User: The target is a DUF4279 domain-containing protein from Rhizobiaceae.

Target sequence: MAAVLQTIACLRFFGDDLDPDQISKVLGVAATNAYRKGDVMPSGKGKKSVAETGTWQLEADEEFSGELPEQIASLFAALTDDLTVWKDLSARFDGDVLMGLFMAEANEGFSLDPALLGAIAARGLVLEFDVYASEEDDAYYEDDAVTS

Starting binder: FRRLKAVEVDDRGHIRLIQAEPGEPGLSDEQVAAILQEALSPLAPGIRVRAHQHPAKESFEDHATPPKR

In silico complex, binder last:
Amino acid sequence: MAAVLQTIACLRFFGDDLDPDQISKVLGVAATNAYRKGDVMPSGKGKKSVAETGTWQLEADEEFSGELPEQIASLFAALTDDLTVWKDLSARFDGDVLMGLFMAEANEGFSLDPALLGAIAARGLVLEFDVYASEEDDAYYEDDAVTS
Amino acid sequence: FRRLKAVEVDDRGHIRLIQAEPGEPGLSDEQVAAILQEALSPLAPGIRVRAHQHPAKESFEDHATPPKR
């Protein structure tokens, strides 16, 4: 079975009064994407939307796709280990680690060791599982040949 | 789209996501989150979890579209 779970990882903060420049300064890195509440955001295909809340996002390098623990660890490698900074941010903003999990097969496995989970929890971050269904085999769908 | 029908977590943090058969009802996002929350809490006390399930689109493309909360 050569199919590989495709993954993305993103550190995010949200808040109505979020100042992305302040977050970048405190964490020591520039955001991959950042918006203040009310900013116009691209939504793909030339469409635009207005940010309903402030956001600061740091996306892990796609080279790590499929190596989720390393991908998540890479987000934190350039950031402060000072938990007082993290607790302050998480007290003021809604912070999470987003995992985009793109199913290649009917079932997929990956690992998140307790140390990594503990580091996320210690920073006050929510761990989000964003699961994308695999591509369907038309043969299965035809066996259940009920047009809805 | 195929929702998950089961989520398995062992005591070392190995996670398996198991999709429902086509046309089979699956778990809600809330159910998936609850399973993960219960299973991961012993490994990392205080961990908080959210979960969302999506159709297959954008499986290859870059993730330029921001993830939704």
């Amino acid at each position: 079975m050569a199919a590989v779970l495709q993954t993305i990882a993103c550190l995010r903060f949200f808040g109505d009064d979020l100042d992305p420049d302040q977050i970048s300064k405190v964490l020591g890195v520039a955001a991959t994407n950042a918006y203040r509440k009310g900013d116009v955001m691209p939504s793909g295909k030339g469409k635009k939307s207005v940010a309903e809340t402030g956001t600061w996002q740091l996306e892990a390098d796609e080279e790590f796709s499929g190596e989720l623990p390393e991908q998540i660890a890479s987000l934190f490698a350039a950031l402060t280990d000072d938990l007082t900074v993290w607790k302050d941010l998480s007290a003021r903003f809604d912070g999470d680690v987003l995992m985009g999990l793109f199913m290649a097969e009917a079932n997929e496995g990956f690992s998140l060791d307790p140390a990594l989970l503990g580091a996320i929890a210690a920073r006050g971050l929510v761990l989000e599982f964003d699961v994308y269904a695999s591509e369907e085999d038309d043969a299965y769908y035809e066996d259940d040949a009920v047009t809805s | 789209f195929r929702r998950l029908k089961a989520v398995e977590v062992d005591d070392r943090g190995h996670i398996r996501l198991i999709q429902a058969e086509p046309g089979e009802p699956g778990l809600s996002d809330e159910q998936v989150a609850a399973i993960l929350q219960e299973a991961l809490s012993p490994l990392a006390p205080g961990i908080r979890v959210r979960a969302h399930q999506h159709p297959a689109k954008e499986s290859f493309e870059d993730h330029a579209t921001p993830p939704k909360r």

Expert: All structures and binding effects here are computational predictions, with no experimental measurements behind them.

User: The first trial is H54→Y. This binder histidine sits in a strand, hydrogen-bonds to the target's D130 and lies against D130 and Y132. What happens?

Expert: Predicted binding is about the same, so the starting design stays. Tyrosine loses the bond to D130 but still rests on both residues and keeps the backbone hydrogen bonds to the target's V131 and A133. The binder's H52 picks up a bond to D130, which may compensate.

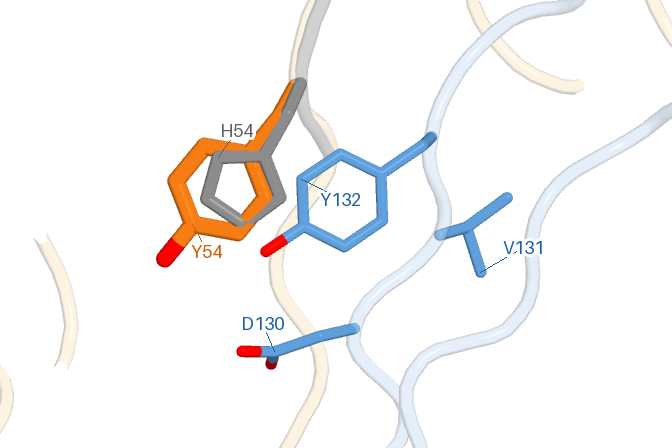
H54→Y beside the target's D130, V131 and Y132, with the old side chain gray, the new one orange and target residues blue. In every panel, a dashed line is a polar contact in that particular model; the text counts only contacts that most of the models share.

User: What about Q19→L, H54→Y and P55→A together? The binder's strand residue Q19 touches the target's M103 and A106 and hydrogen-bonds to E105 and S134. P55, in a loop, only grazes Y132 and A133.

Expert: The combination is computed to be neutral and is not kept. Leucine retains the contacts with M103 and A106 but cannot make glutamine's side-chain hydrogen bonds, while A55 stays peripheral. The binder's R16 gains a bond to the target's N107, possibly offsetting the loss.

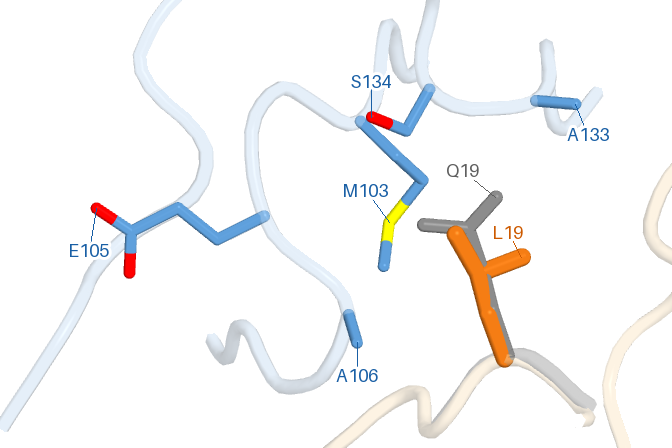
Q19→L with the target's M103, E105, A106, A133 and S134.

User: The next trial changes binder loops with R12→D, G46→D, P66→E and K68→R. The binder's R12 skims the target's L112 to P114, G46 skims A121, and the other two have no stable contact.

Expert: The design is predicted to bind about as well as before, and the mutations are dropped. R68 forms a salt bridge with the target's D94, while the new acidic residues hardly reach the target. A charge pair on a flexible, exposed tail may be worth little because water competes for both partners.

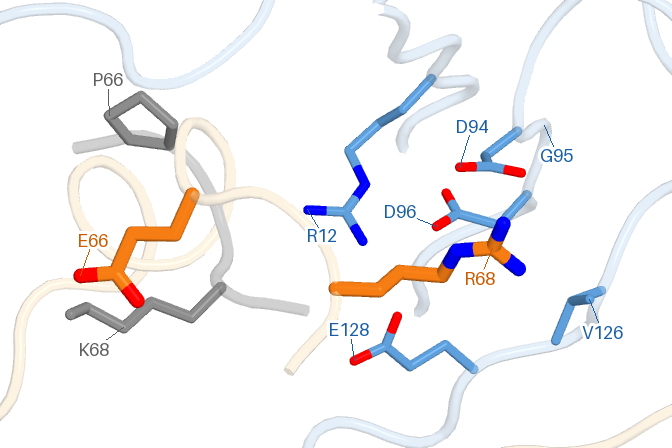
K68→R and P66→E near the target's R12, D94, D96 and E128, with the old binder laid onto the new pose.

User: How about A51→L, Q53→L, P66→R and K68→R? On the binder's strand, A51 brushes the target's F129 and Q53 brushes V131. The two tail residues hold no lasting contact.

Expert: No real change is predicted, so the starting design remains. The leucines settle against F129 and V131, R66 hydrogen-bonds to the target's R12 and S49, and R68 pairs with E128. However, the binder's L4 leaves V131, so some of the new packing may simply replace old packing.

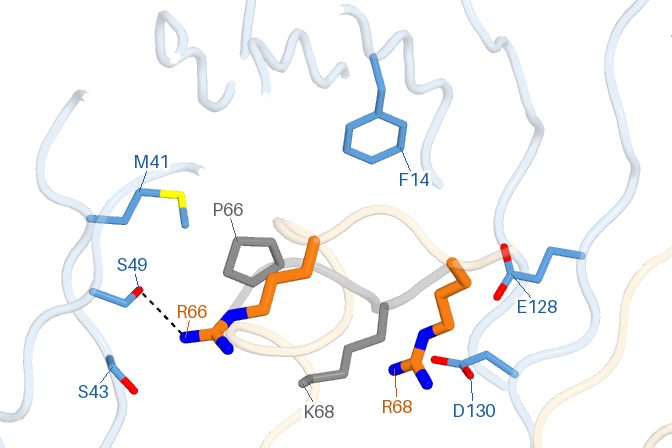
P66→R and K68→R near the target's F14, M41, S49 and E128, with the old binder laid onto the new pose.

User: Now take Q19→E, H54→Y, T65→Q and P66→K. The binder's Q19 bonds to the target's E105 and S134, and H54 to D130. T65, in a helix, and P66 just after it have no regular partner.

Expert: This design is predicted to bind better and becomes the best design so far, carrying all four mutations forward. E19 loses the bond to E105 but keeps those to S134 and nestles against it. Q65 and K66 both reach the target's M41, and the binder's R16 engages N107 and E108. Since H54→Y was neutral alone, the gain probably involves the other mutations, though none can be singled out.

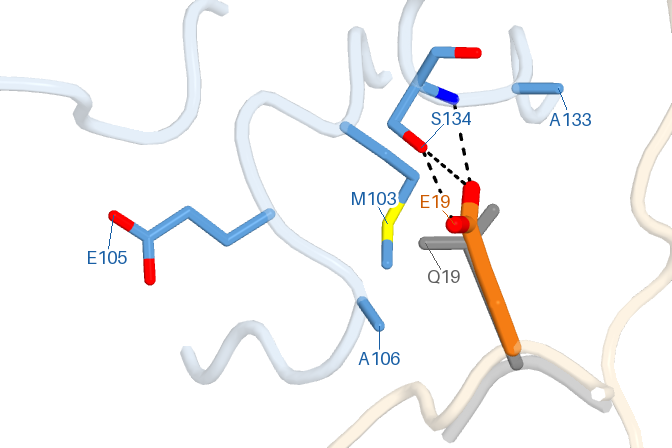
Q19→E with the target's M103, E105, A106, A133 and S134.

User: What does G13→R do on that background? The binder's glycine makes a backbone hydrogen bond with the target's L112.

Expert: Its computed effect is negligible, and it is not adopted. Arginine preserves that bond and leans on the target's P114. The position seems to contribute mainly through its backbone, with room for a long side chain.

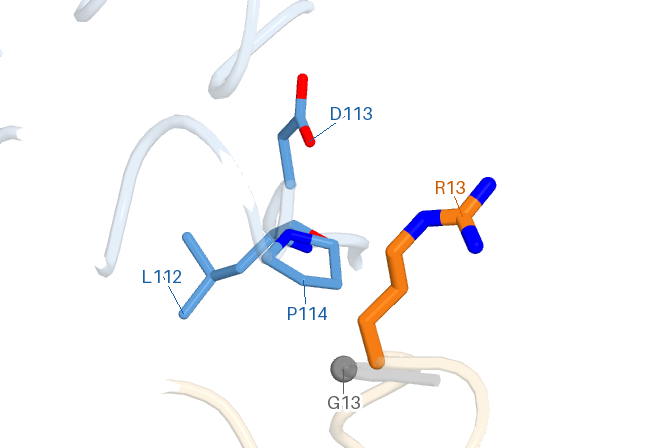
G13→R beside the target's L112, D113 and P114.

User: Consider L4→E, L17→H and K66→M. The binder's loop residue L4 touches the target's V131, its strand residue L17 sits against M103, F110 and V131, and K66 touches M41.

Expert: The result is predicted to bind far worse and is discarded. E4 leaves V131, H17 keeps its backbone bond to E108 but loses M103 and F110, and M66 only grazes the target. Replacing two leucines with polar residues at a hydrophobic patch is the likely cause, although the mutations' separate costs are unknown.

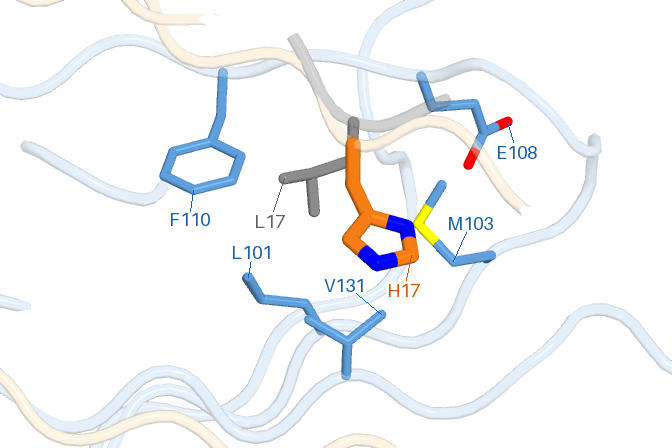
L17→H among the target's L101, M103, E108, F110 and V131.

User: And Q65→L alone? The binder's glutamine rests on the target's M41.

Expert: Predicted binding hardly moves, so Q65 stays. Leucine contacts the target's N33 instead, which suggests that this end of the helix has no strict need for one partner.

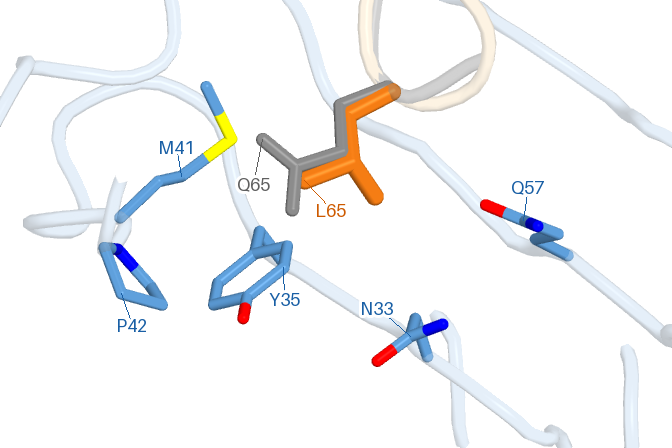
Q65→L near the target's N33, Y35, M41, P42 and Q57.

User: The next trial is H52→Y. This binder strand histidine hydrogen-bonds to the target's E128 and D130, and its backbone pairs with F129 and V131.

Expert: The mutation is computed to be neutral and is left out. Tyrosine gives up both side-chain bonds but still lies on E128 and keeps the backbone pairing. As at position 54, the strand pairing appears to matter more than histidine's bonds to acidic residues.

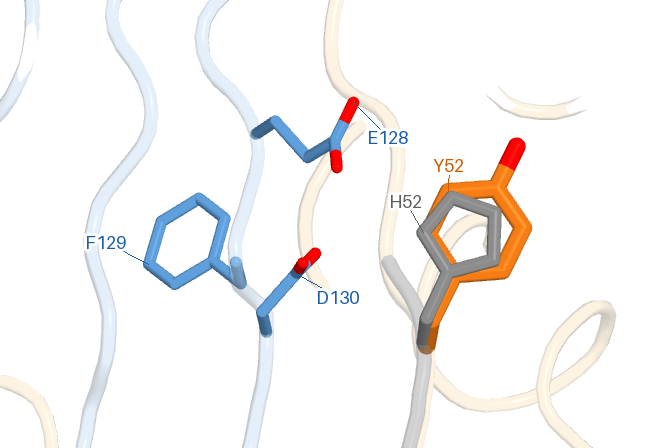
H52→Y beside the target's E128, F129 and D130.

User: What about L36→W? This leucine projects from a binder helix onto the target's F129.

Expert: That is computed to be unfavorable, so leucine is retained. Tryptophan touches both F110 and F129, but the binder's I15 loses its contact with F129. The bulky ring probably crowds a hydrophobic cluster that already fits well.

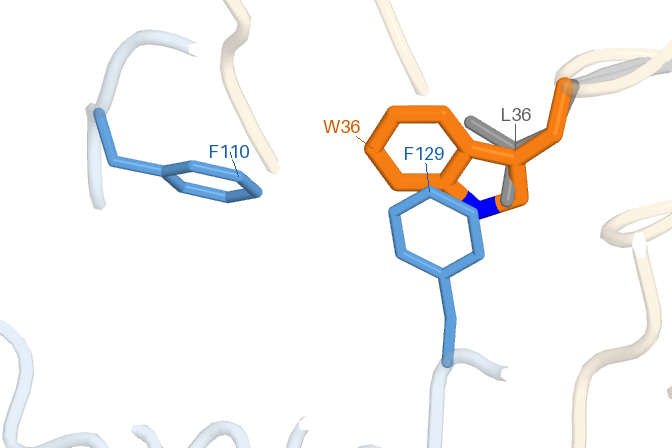
L36→W with the target's F110 and F129.

User: Now G23→I, P55→A and K68→R, all in binder loops. G23 comes close to the target's E142, P55 to Y132 and A133, and K68 to E128 and D130, all with only faint contact.

Expert: Together they are computed to be favorable, and all three enter the best design so far. I23 has no consistent target contact, and A55 and R68 remain marginal, so the contacts do not explain the gain. The latter two mutations also appeared in neutral combinations, but on a different background, so G23→I cannot be credited alone.

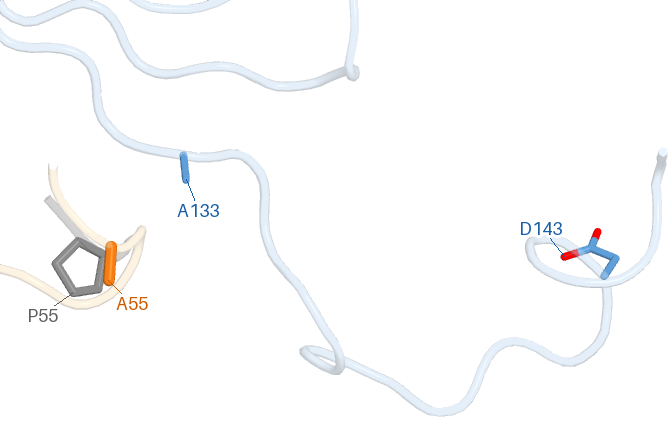
P55→A near the target's A133 and D143.

User: How does D62→L fare? In the best design so far, this binder helix aspartate makes no lasting target contact.

Expert: It is predicted to bind about equally well and is not carried forward. Leucine reaches the target's S43 and G44, while the binder's F60 loses C10. Serine and glycine offer little hydrophobic surface, which may limit what leucine can gain.

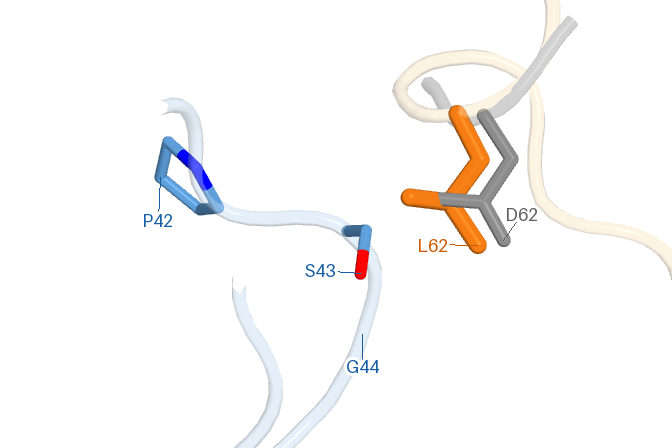
D62→L beside the target's P42, S43 and G44.

User: And Q65→M? In the current model, the binder's Q65 lightly touches the target's F14, M41, P42 and Q57.

Expert: The computed outcome is essentially unchanged, and glutamine stays. Methionine makes similarly faint contacts, now including Y35 and T55. With leucine also neutral, extra hydrophobicity seems to bring nothing here.

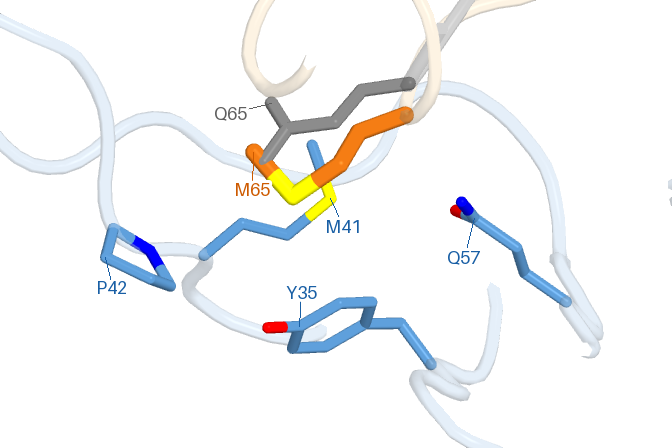
Q65→M near the target's Y35, M41, P42 and Q57.

User: This trial combines L4→V, I18→V, P45→E and A51→E. The binder's L4 rests on the target's V131. I18 grazes A106 and N107, P45 in a loop grazes A121, and A51 grazes F129.

Expert: The set is computed to be strongly unfavorable and is rejected. The variant has no reliable predicted placement on the target, so its contacts cannot be read. Putting a charge beside F129 is a plausible cause, as is shortening L4, but neither is isolated.

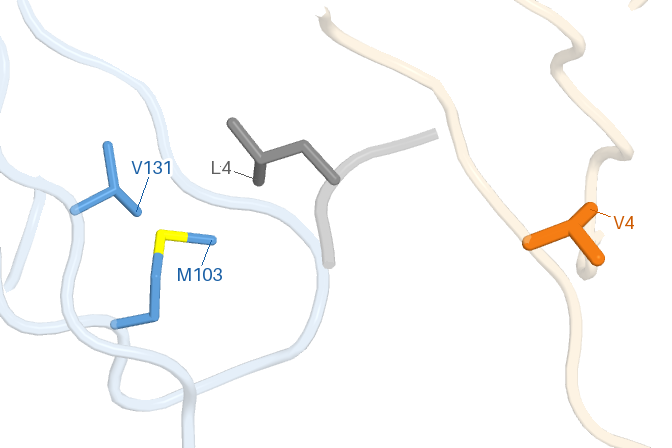
L4→V near the target's M103 and V131, with the variant laid onto the earlier design's pose.

User: What about A51→W by itself, where the binder's alanine just reaches the target's F129?

Expert: Predicted binding stays level, so alanine remains. Tryptophan covers F129 and V131, but the binder's L4 loses V131 and H52 loses its bond to E128. The site apparently accepts a large nonpolar group, with new contacts traded for existing ones.

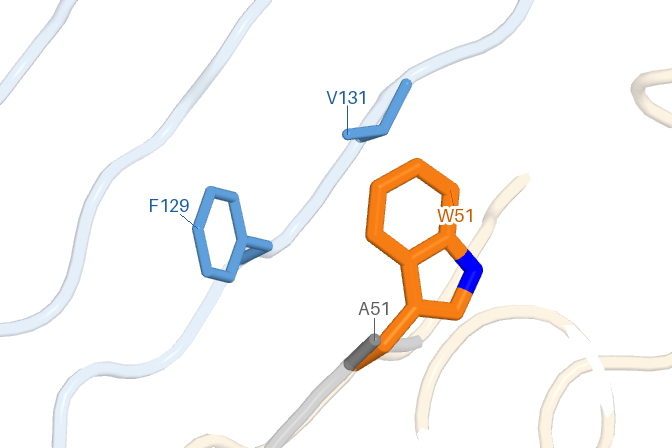
A51→W with the target's F129 and V131.

User: Next is F1→P. The binder's N-terminal phenylalanine lies against the target's A133.

Expert: The variant is predicted to bind better and becomes the best design so far. Proline gives up A133 and only brushes the target's E136, so no new contact accounts for the improvement. It may restrain the terminus or remove an awkwardly placed ring, but both ideas are speculative.

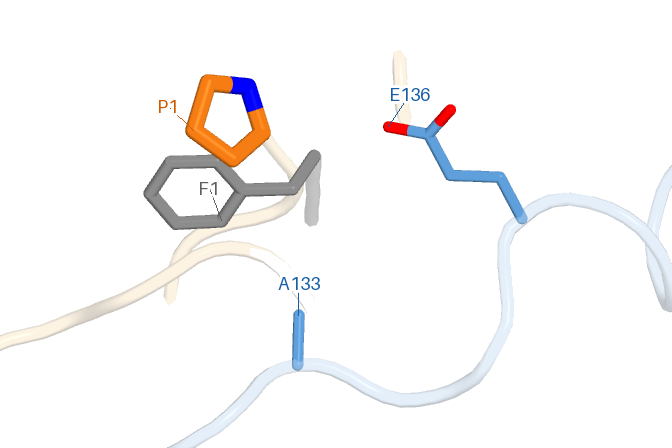
F1→P near the target's A133 and E136.

User: Which design comes out best overall, and what does this target want from a binder?

Expert: The best carries F1→P, Q19→E, G23→I, H54→Y, P55→A, T65→Q, P66→K and K68→R. It has a confidently modelled interface and is predicted to bind far better than the start.

Final binder: PRRLKAVEVDDRGHIRLIEAEPIEPGLSDEQVAAILQEALSPLAPGIRVRAHQYAAKESFEDHAQKPRR

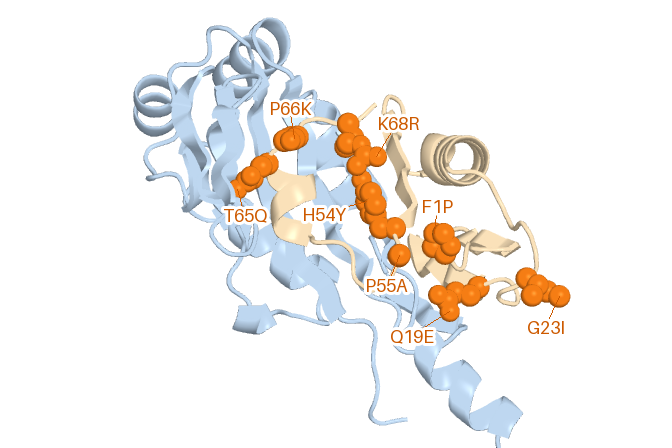
The whole final complex, with the target pale blue, the binder pale orange and side chains that differ from the start as orange spheres.

The predictions favor two binder strands that pair with the target's backbone: positions 13 to 19 along its A106 to L112, and positions 48 to 54 along its L127 to A133. Aliphatic side chains cover the neighboring hydrophobic surface. The binder's I15, L36, L40 and V49 gather on the target's F129, L17 meets M103, F110 and V131, and L4 also reaches V131. The binder's L43, A44 and I47 line the target's helix from P114 to A121, while F60 lies among I8, C10, L98, F102 and Y132. Many of these positions were never mutated, so their roles rest on the modelled structure.

Polar groups suit the margins, where the binder's E19 bonds to the target's S134, R16 to N107, and R50 forms salt bridges with D96 and E128. Binder positions 52 and 54 accept histidine or tyrosine, and 13, 62 and 65 tolerate the substitutions tried.

The predictions argue against tryptophan at binder position 36 and, less certainly because they came in combinations, against polar residues at 4 and 17 or a charge at 51. They favor keeping the strand pairing and a snug hydrophobic core, since added contacts alone do not reliably improve predicted binding.